# Fitting a minibinder to a Haloechinothrix polyketide cyclase family protein

Our target was a Haloechinothrix protein of the polyketide cyclase / dehydrase and lipid transport family. Its binding site spanned strands, loops and helices, with hydrophobic side chains beside a largely acidic stretch.

The target sequence: MPSFEESVICRVPPLEAWKVLHDPVRVPEWYFGVEHATATPDGAILYLGDREEDAYPVRIAPERESSRVLVRCLITDDLYTWSLEPHPDGCLVRVRVDVAAAEHFDECRDGVLASLPKLAAAAEGSGVSSG

The starting binder, 88 residues long: SRDQDLLAKIRLMLLLIRARPYKDPAVAEKLREAEEEIERLLEKYAEKLERGGEGAEEVFEELEEALDELFDYIAEVRRRADEEARRQ

Predicted complex (target, then binder):
């Protein structure tokens, strides 16, 4: 099965990136194309528009002790493994995507590339508070 | 850009449609035809944007109509499948 890895540096400590990444209802703040989300016991329903046909379920499994969040699209079976590491400039967020079929590769990678800057922006907005 | 994000979003929608199995060959053919038309309109929209945007809004309206028709068809296909499953 094909896979790829991408990364972004968030200019906030790992905890601030974690707050965004693991929260199923915050996905619309950063994952491209998602207009809103509703939480489910195992993850979320992600809406690309206002029609049910635009929606898709994902499983979201946070693993706090290993600083990872596993996200599986239940329609395509693609698996996104998000991980957080400390970095001198804040936090290094990495994602490994194991695509279920070769024809998913380009769309998955383009989606991740569109989302990473938005994830960094969302995390940095959450960390911008008067201290 | 917002326009590139919109194009990527539509491509994701098409991927999600293709990933759902449809066993009826007539449905699969109809979906393939609709996807081809949407891809043609996406290319035309992108071309209009590269040339300064003249006519892009009209192509976008065509694209919205094609997407609405596709989603209406999918809703009908799912409704028929749900009724068939209930009878069995």

All structures and outcomes here were computed by a prediction model rather than measured, so real binding may differ.

The binder's first helix lay across target Phe32, Leu48, Tyr56 and Ile75, while its third faced target Arg51, Glu53 and Asp54. At each step, a script mutated the best design so far, which we'll call the working design.

## The contact faces of helices 1 and 3

We began with K9R+L16F+R78H. In helix 1, binder Lys9 formed a salt bridge with target Glu35 and a hydrogen bond to the Leu48 backbone, while Leu16 rested against target Tyr56 and Ile75. Arg78, in helix 3, touched target Glu53. Predicted affinity was far lower, and the binder could not be placed reliably. Phenylalanine may have crowded a space suited to leucine, though any of the mutations could have been responsible.

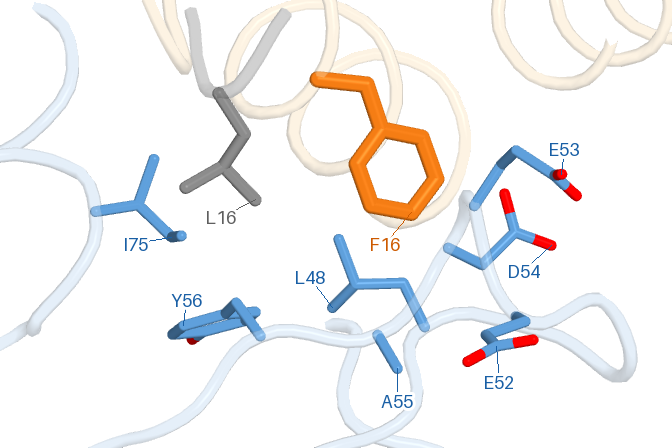
L16F overlaid on the earlier pose near target Tyr56 and Ile75, with the old side chain gray, the new one orange and target residues blue. These views use one predicted model apiece and draw its polar contacts as dashes; the text counts only contacts that most of the models share.

Step 2 was M13F+A75E. Binder Met13, in helix 1, lay against target Leu48, and Ala75, in helix 3, grazed target Glu53. The pair was predicted to be very harmful, leaving no dependable binding arrangement. One plausible cause was repulsion between the new glutamate and the target's acidic stretch.

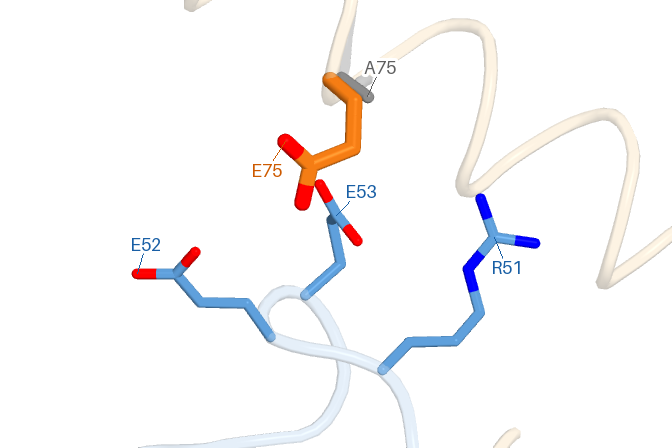
A75E overlaid on the earlier pose, beside target Arg51, Glu52 and Glu53.

Next came L15I+R20Q. Binder Leu15 met target His104 and Glu107, and Arg20, in the loop after helix 1, hydrogen-bonded to the backbone of target Ala55. By the score, this variant was far inferior. Its placement was uncertain, but glutamine might have fallen short of that backbone, and isoleucine's branching suits a helix less well than leucine's.

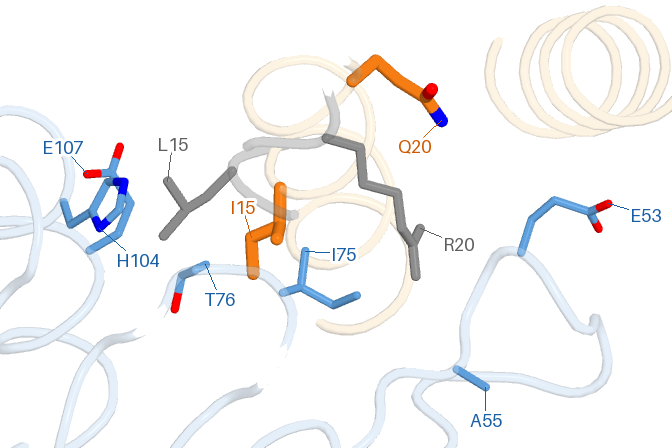
L15I+R20Q on the earlier pose, with target Ala55, Ile75, His104 and Glu107.

Step 4 combined M13D+L15I+F71K. Binder Met13 touched target Leu48, Leu15 touched target His104 and Glu107, and Phe71, in helix 3, lay over target Arg51, Glu53 and Asp54. The combination was predicted to be harmful. No trustworthy complex emerged, although placing a charged aspartate against leucine could have been costly.

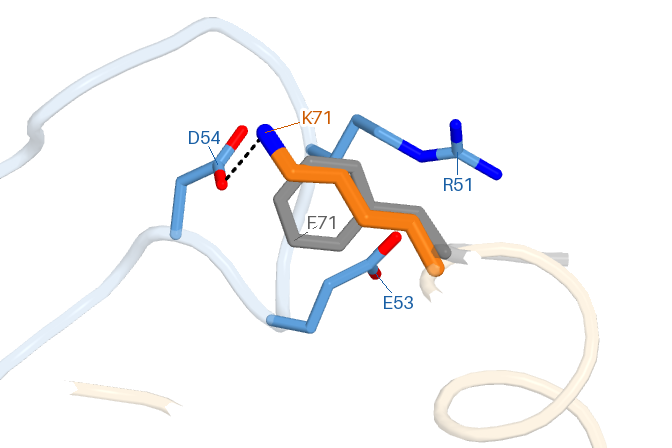
F71K beside target Arg51, Glu53 and Asp54.

In step 5, A8G+L15G removed the helix 1 side chains that met target Phe32 and, further along, His104 and Glu107. Predicted affinity was lower, with the binder's position unresolved. Glycine offers little packing surface and makes helices more flexible, and either effect could have contributed.

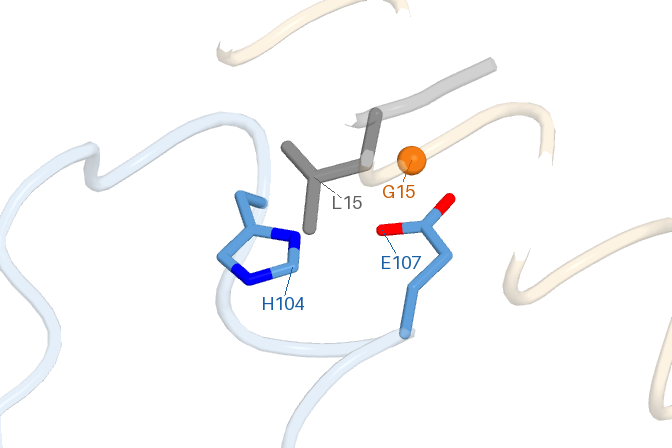
L15G near target His104 and Glu107.

Step 6 made one mutation, D72W, at a helix 3 aspartate that formed a salt bridge with target Arg51. It was predicted to be very harmful, and the model found no convincing fit. Here we could blame a single position, where the likely trouble was the lost charge pair, tryptophan's bulk, or both.

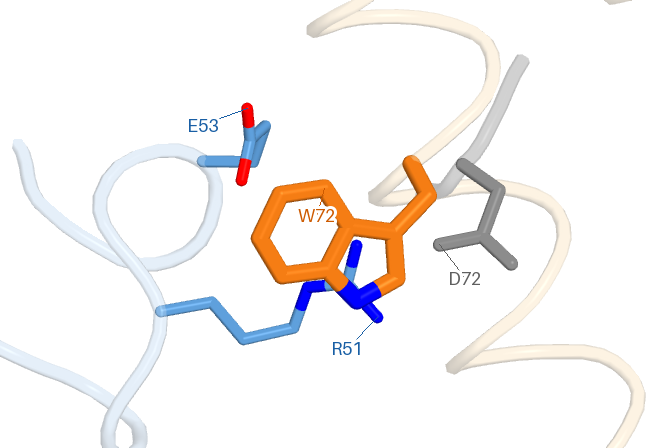
D72W overlaid on the earlier pose, with target Arg51 and Glu53.

## Helix 2 and the surfaces around target Arg51 and Leu48

Step 7, K48A, shortened a lysine in the binder's second helix that had no lasting contact with the target. The mutation was predicted to be harmless but brought no gain, so the starting sequence remained the working design. Alanine made no steady contact either, which probably explained the indifference. Elsewhere, binder Leu15 lost touch with target Glu107.

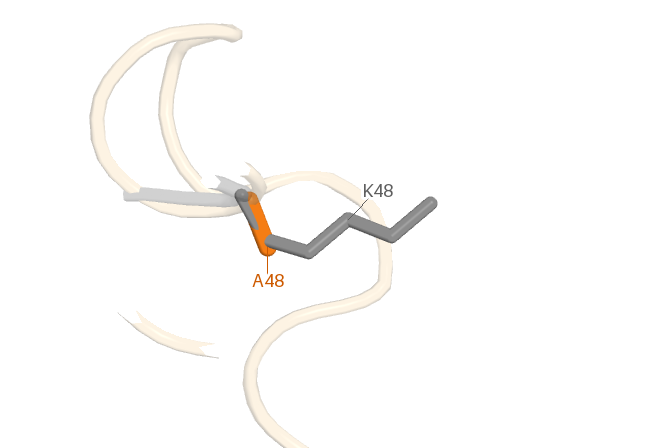
K48A, with the old binder overlaid on the new pose and no target residue close enough to draw.

Step 8 tried F71K alone, replacing the binder's aromatic ring over target Arg51, Glu53 and Asp54. Predicted affinity was far higher, and this became the working design. Lys71 still lay against Arg51 and Glu53, and added a salt bridge to Asp54. Lysine presumably suited this spot because its hydrocarbon stem preserved packing while its tip answered the negative charge. The gain came even though binder Leu15 and Arg18 both lost contact with target Glu107. It also suggested that the fault in step 4 lay with M13D, L15I or both.

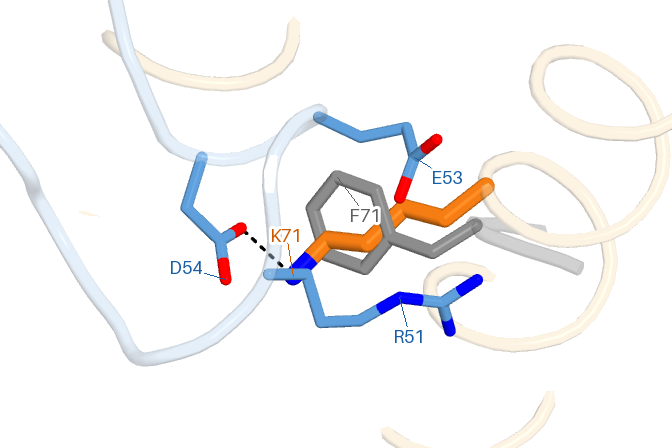
F71K among target Arg51, Glu53 and Asp54.

Then came K9Y+R20L+R78H. Binder Lys9 held target Glu35 and the Leu48 backbone, Arg20 reached target Ile75 and the Ala55 backbone, and Arg78 now formed a salt bridge with target Glu53. The result was far inferior by the score and could not be positioned with confidence. Giving up these long, basic side chains probably cost several polar links at once.

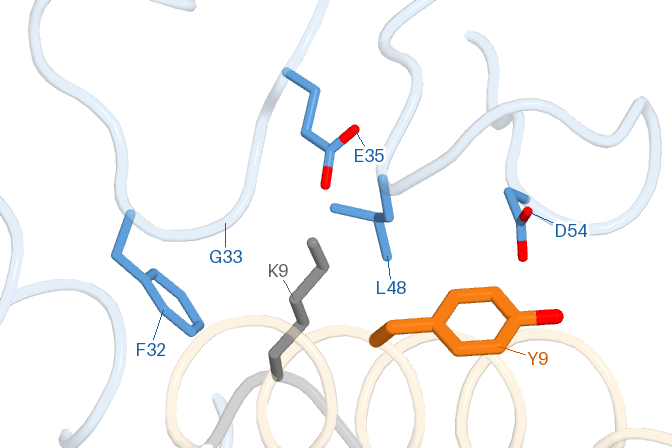
K9Y on the earlier pose, near target Gly33, Glu35 and Leu48.

Step 10 paired M13F+D68E. Binder Met13 rested on target Leu48, while Asp68, in helix 3, only brushed target Arg51. The pair was predicted to be helpful and was carried forward. Glu68 made a salt bridge with Arg51, Phe13 merely skimmed target Leu48, Glu53 and Asp54, and binder Leu15 regained target Glu107. Glutamate's extra reach was an attractive explanation, though D68E was never tested alone. Since Phe13 was tolerated here, suspicion for step 2 shifted toward A75E.

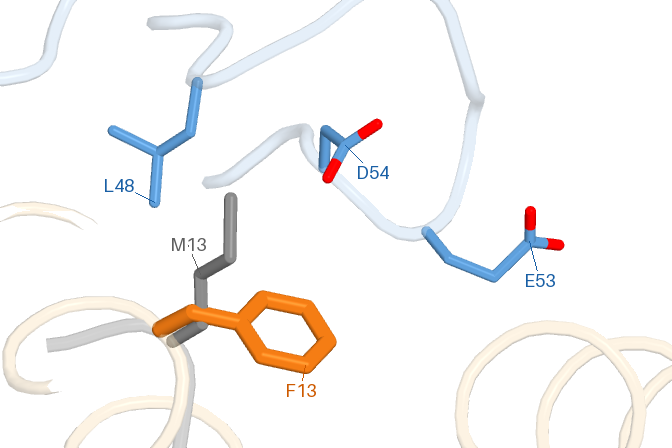
M13F near target Leu48, Glu53 and Asp54.

## Helix 1 between target Phe32 and Glu107

Step 11, D5E, lengthened an aspartate near the binder's N-terminus that had no consistent target partner. Predicted affinity was essentially unchanged, and the mutation was not kept. Glu5 reached target Phe32, but an acidic side chain probably had little to gain from an aromatic ring.

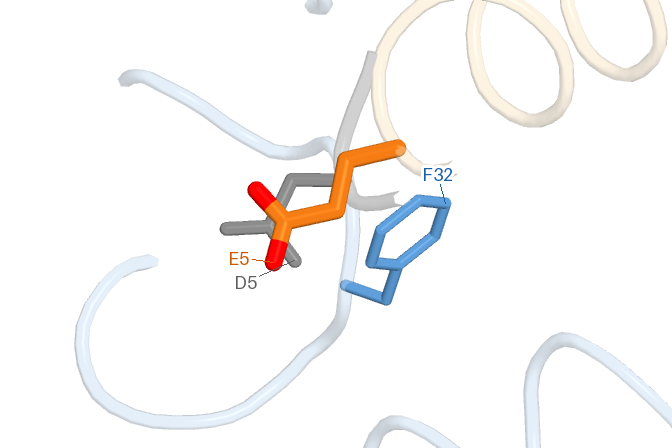
D5E beside target Phe32.

Step 12 brought L12K+I17A. Binder Leu12 sat against target Leu48, and Ile17 had no regular target contact. By the score the variant was about level, so the working design stayed. Lys12 touched target Leu48 and Tyr56 and formed a salt bridge with Glu107, while Ala17 remained uninvolved. Binder Phe13 settled against target Glu53, but Lys9 lost its packing with target Leu48. These gains and losses may have cancelled.

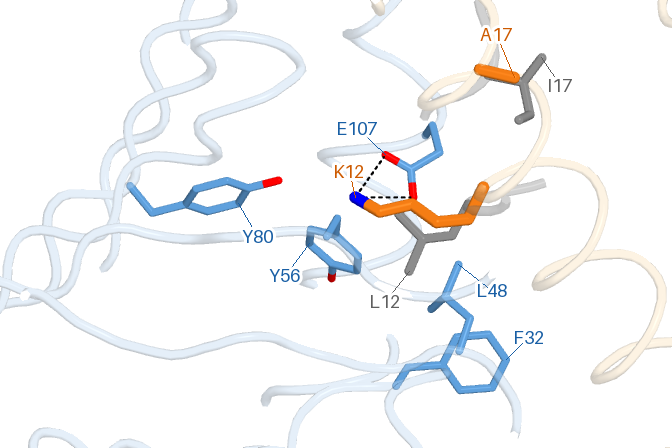
L12K+I17A with target Leu48, Tyr56 and Glu107.

Next was L12I+A19S+R20A. Binder Leu12 contacted target Leu48, Ala19 nestled against target Ile75 and Thr76, and Arg20 engaged target Ala55 and Ile75. Together, the mutations were predicted to be very harmful, and the binding geometry became unclear. Alanine could not supply arginine's side-chain hydrogen bond, and serine may have been too polar beside Ile75.

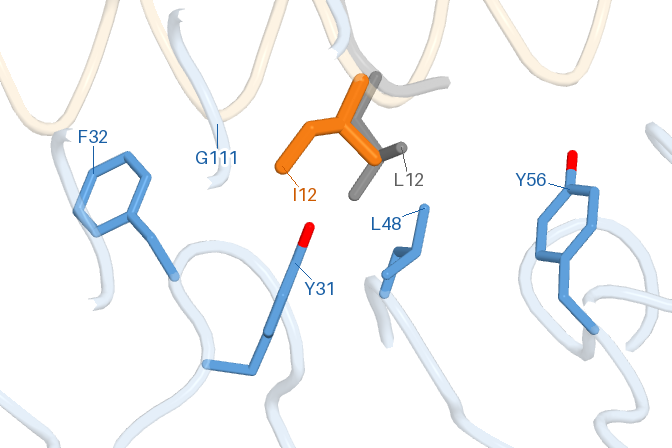
L12I near target Phe32, Leu48 and Tyr56.

Step 14, R11K, changed a binder arginine that scarcely reached target Glu107. The swap was predicted to be harmless, without enough benefit to be retained. Lysine made the same glancing contact, suggesting that either basic residue served at this peripheral position.

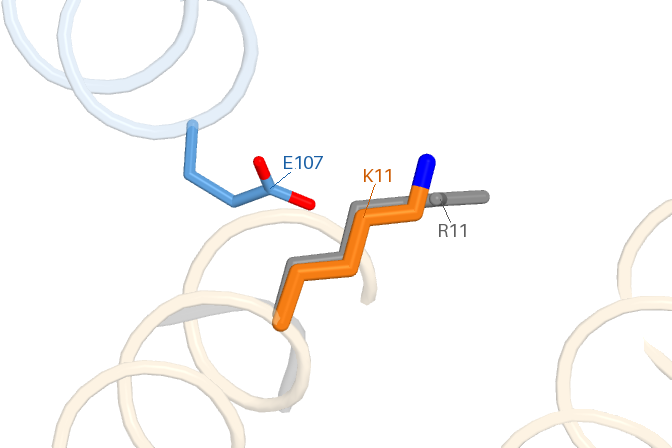
R11K beside target Glu107.

## Toward the ends of the contact helices

Step 15 introduced A8R+A75E+R78L. Binder Ala8 lay against target Phe32, Ala75 now rested on target Glu53, and Arg78 paired with that same glutamate. Predicted affinity was much lower, and there was no reliable structure to inspect. Adding an acid while removing a base probably clashed with the acidic stretch, echoing step 2, though arginine might also have crowded Phe32.

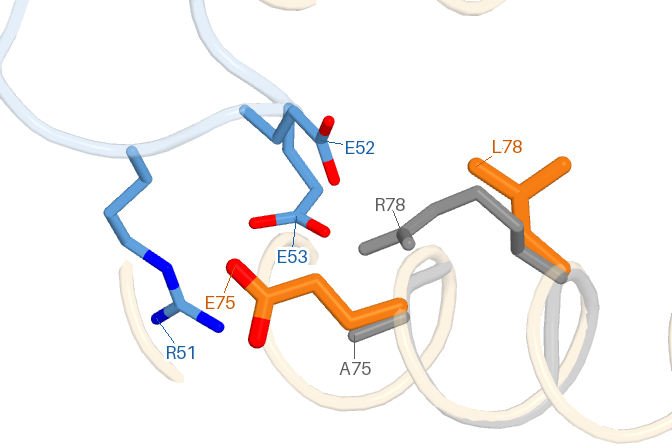
A75E+R78L on the earlier pose, with target Arg51, Glu52 and Glu53.

Step 16 was Q4E+D5E+E35I. Gln4 and Asp5 sat early in helix 1, and the binder's own Glu35 sat in helix 2, none in steady contact with the target. The variant was superior by the score and became the working design. Glu5 formed a salt bridge with target Lys118, Glu4 and Ile35 stayed out of the interface, and binder Leu15 again lost target Glu107. The bridge may have helped, but recall that D5E alone had changed little. Its companions perhaps redirected Glu5 or altered the binder's stability; the contacts did not settle this.

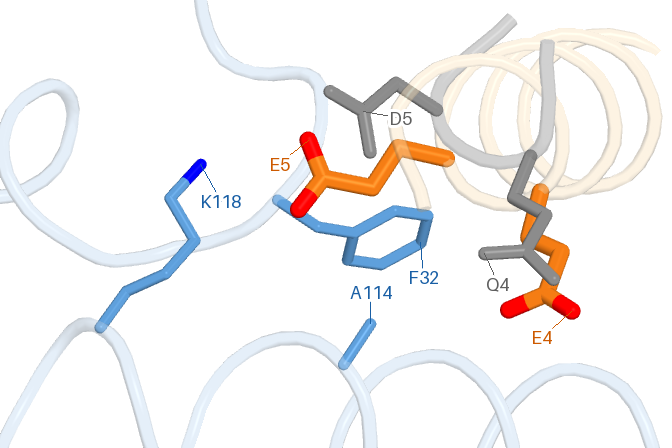
Q4E+D5E near target Phe32, Ala114 and Lys118.

In step 17, L16E+K71F replaced the binder leucine against target Tyr56 and Ile75, and the lysine bridging to target Asp54. This was predicted to be very harmful, with no well-defined complex. It reversed the favorable mutation of step 8, and probably also pushed a charge into a hydrophobic contact.

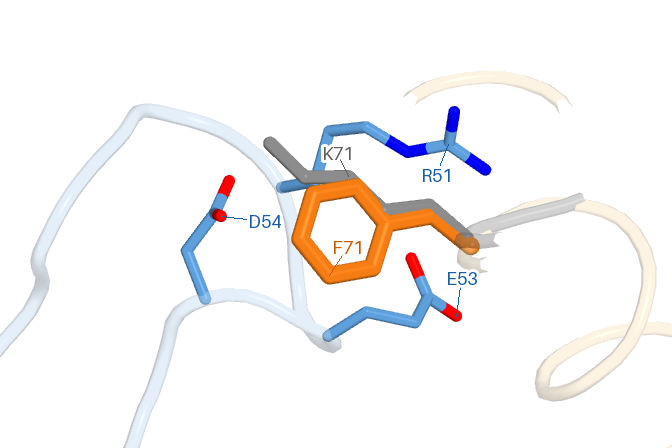
K71F overlaid on the earlier pose, beside target Arg51, Glu53 and Asp54.

Step 18 combined E5F+L15H+R20M. Binder Glu5 paired with target Lys118, Leu15 touched target Thr76 and His104, and Arg20 held target Ile75 and the Ala55 backbone. Predicted affinity was far lower, and the binder's placement was doubtful. Phenylalanine and methionine could not reproduce the polar links they replaced, and histidine may have packed less well than leucine.

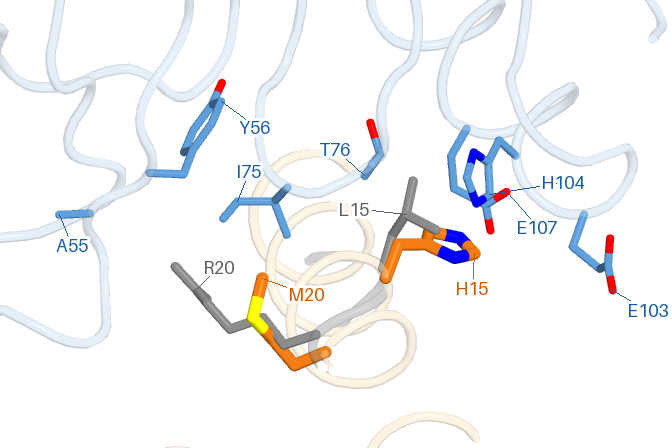
L15H+R20M on the earlier pose, with target Ala55, Ile75, Thr76 and His104.

## The whole interface

The best design overall came from step 16 and carried Q4E+D5E+M13F+E35I+D68E+F71K. Its interface was modelled with confidence, and its predicted affinity was far higher than at the start.

Its sequence: SRDEELLAKIRLFLLLIRARPYKDPAVAEKLREAIEEIERLLEKYAEKLERGGEGAEEVFEELEEALEELKDYIAEVRRRADEEARRQ

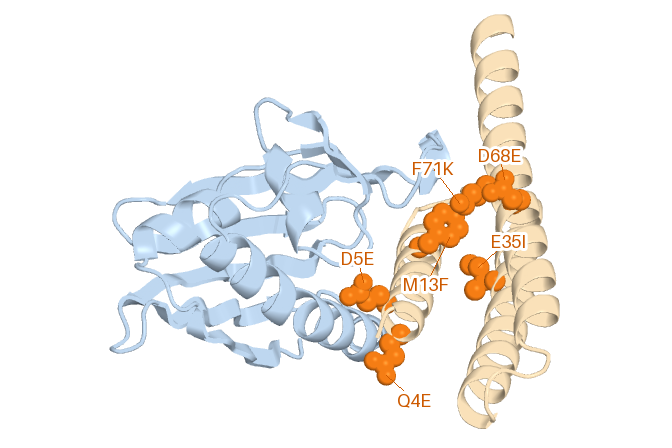
The final complex, with the target pale blue, the binder pale orange and side chains that differ from the start as orange spheres.

So what did this target want? On helix 3, the predictions favored matching charges: binder Lys71 for target Asp54, Arg78 for target Glu52 and Glu53, and the acids Glu68 and Asp72 for target Arg51. The evidence was cleanest at positions 71 and 72, each changed alone.

Along helix 1, they favored small side chains at binder Ala8 and Ala19 and leucines at 12, 15 and 16, covering target Phe32, Leu48, Tyr56, Ile75, Thr76 and His104. Polar links framed that patch: binder Lys9 to target Glu35 and the Leu48 backbone, Arg20 to the backbone of target Ala55 and, more tentatively, Glu5 to target Lys118.

The predictions disfavored aromatic residues at binder positions 71 and 72, acids at 13, 16 and 75, glycines on the contact face of helix 1, and replacements of Lys9, Leu15, Arg20 or Arg78. Except at 71 and 72, those warnings came from combined mutations, so each residue's share remained uncertain.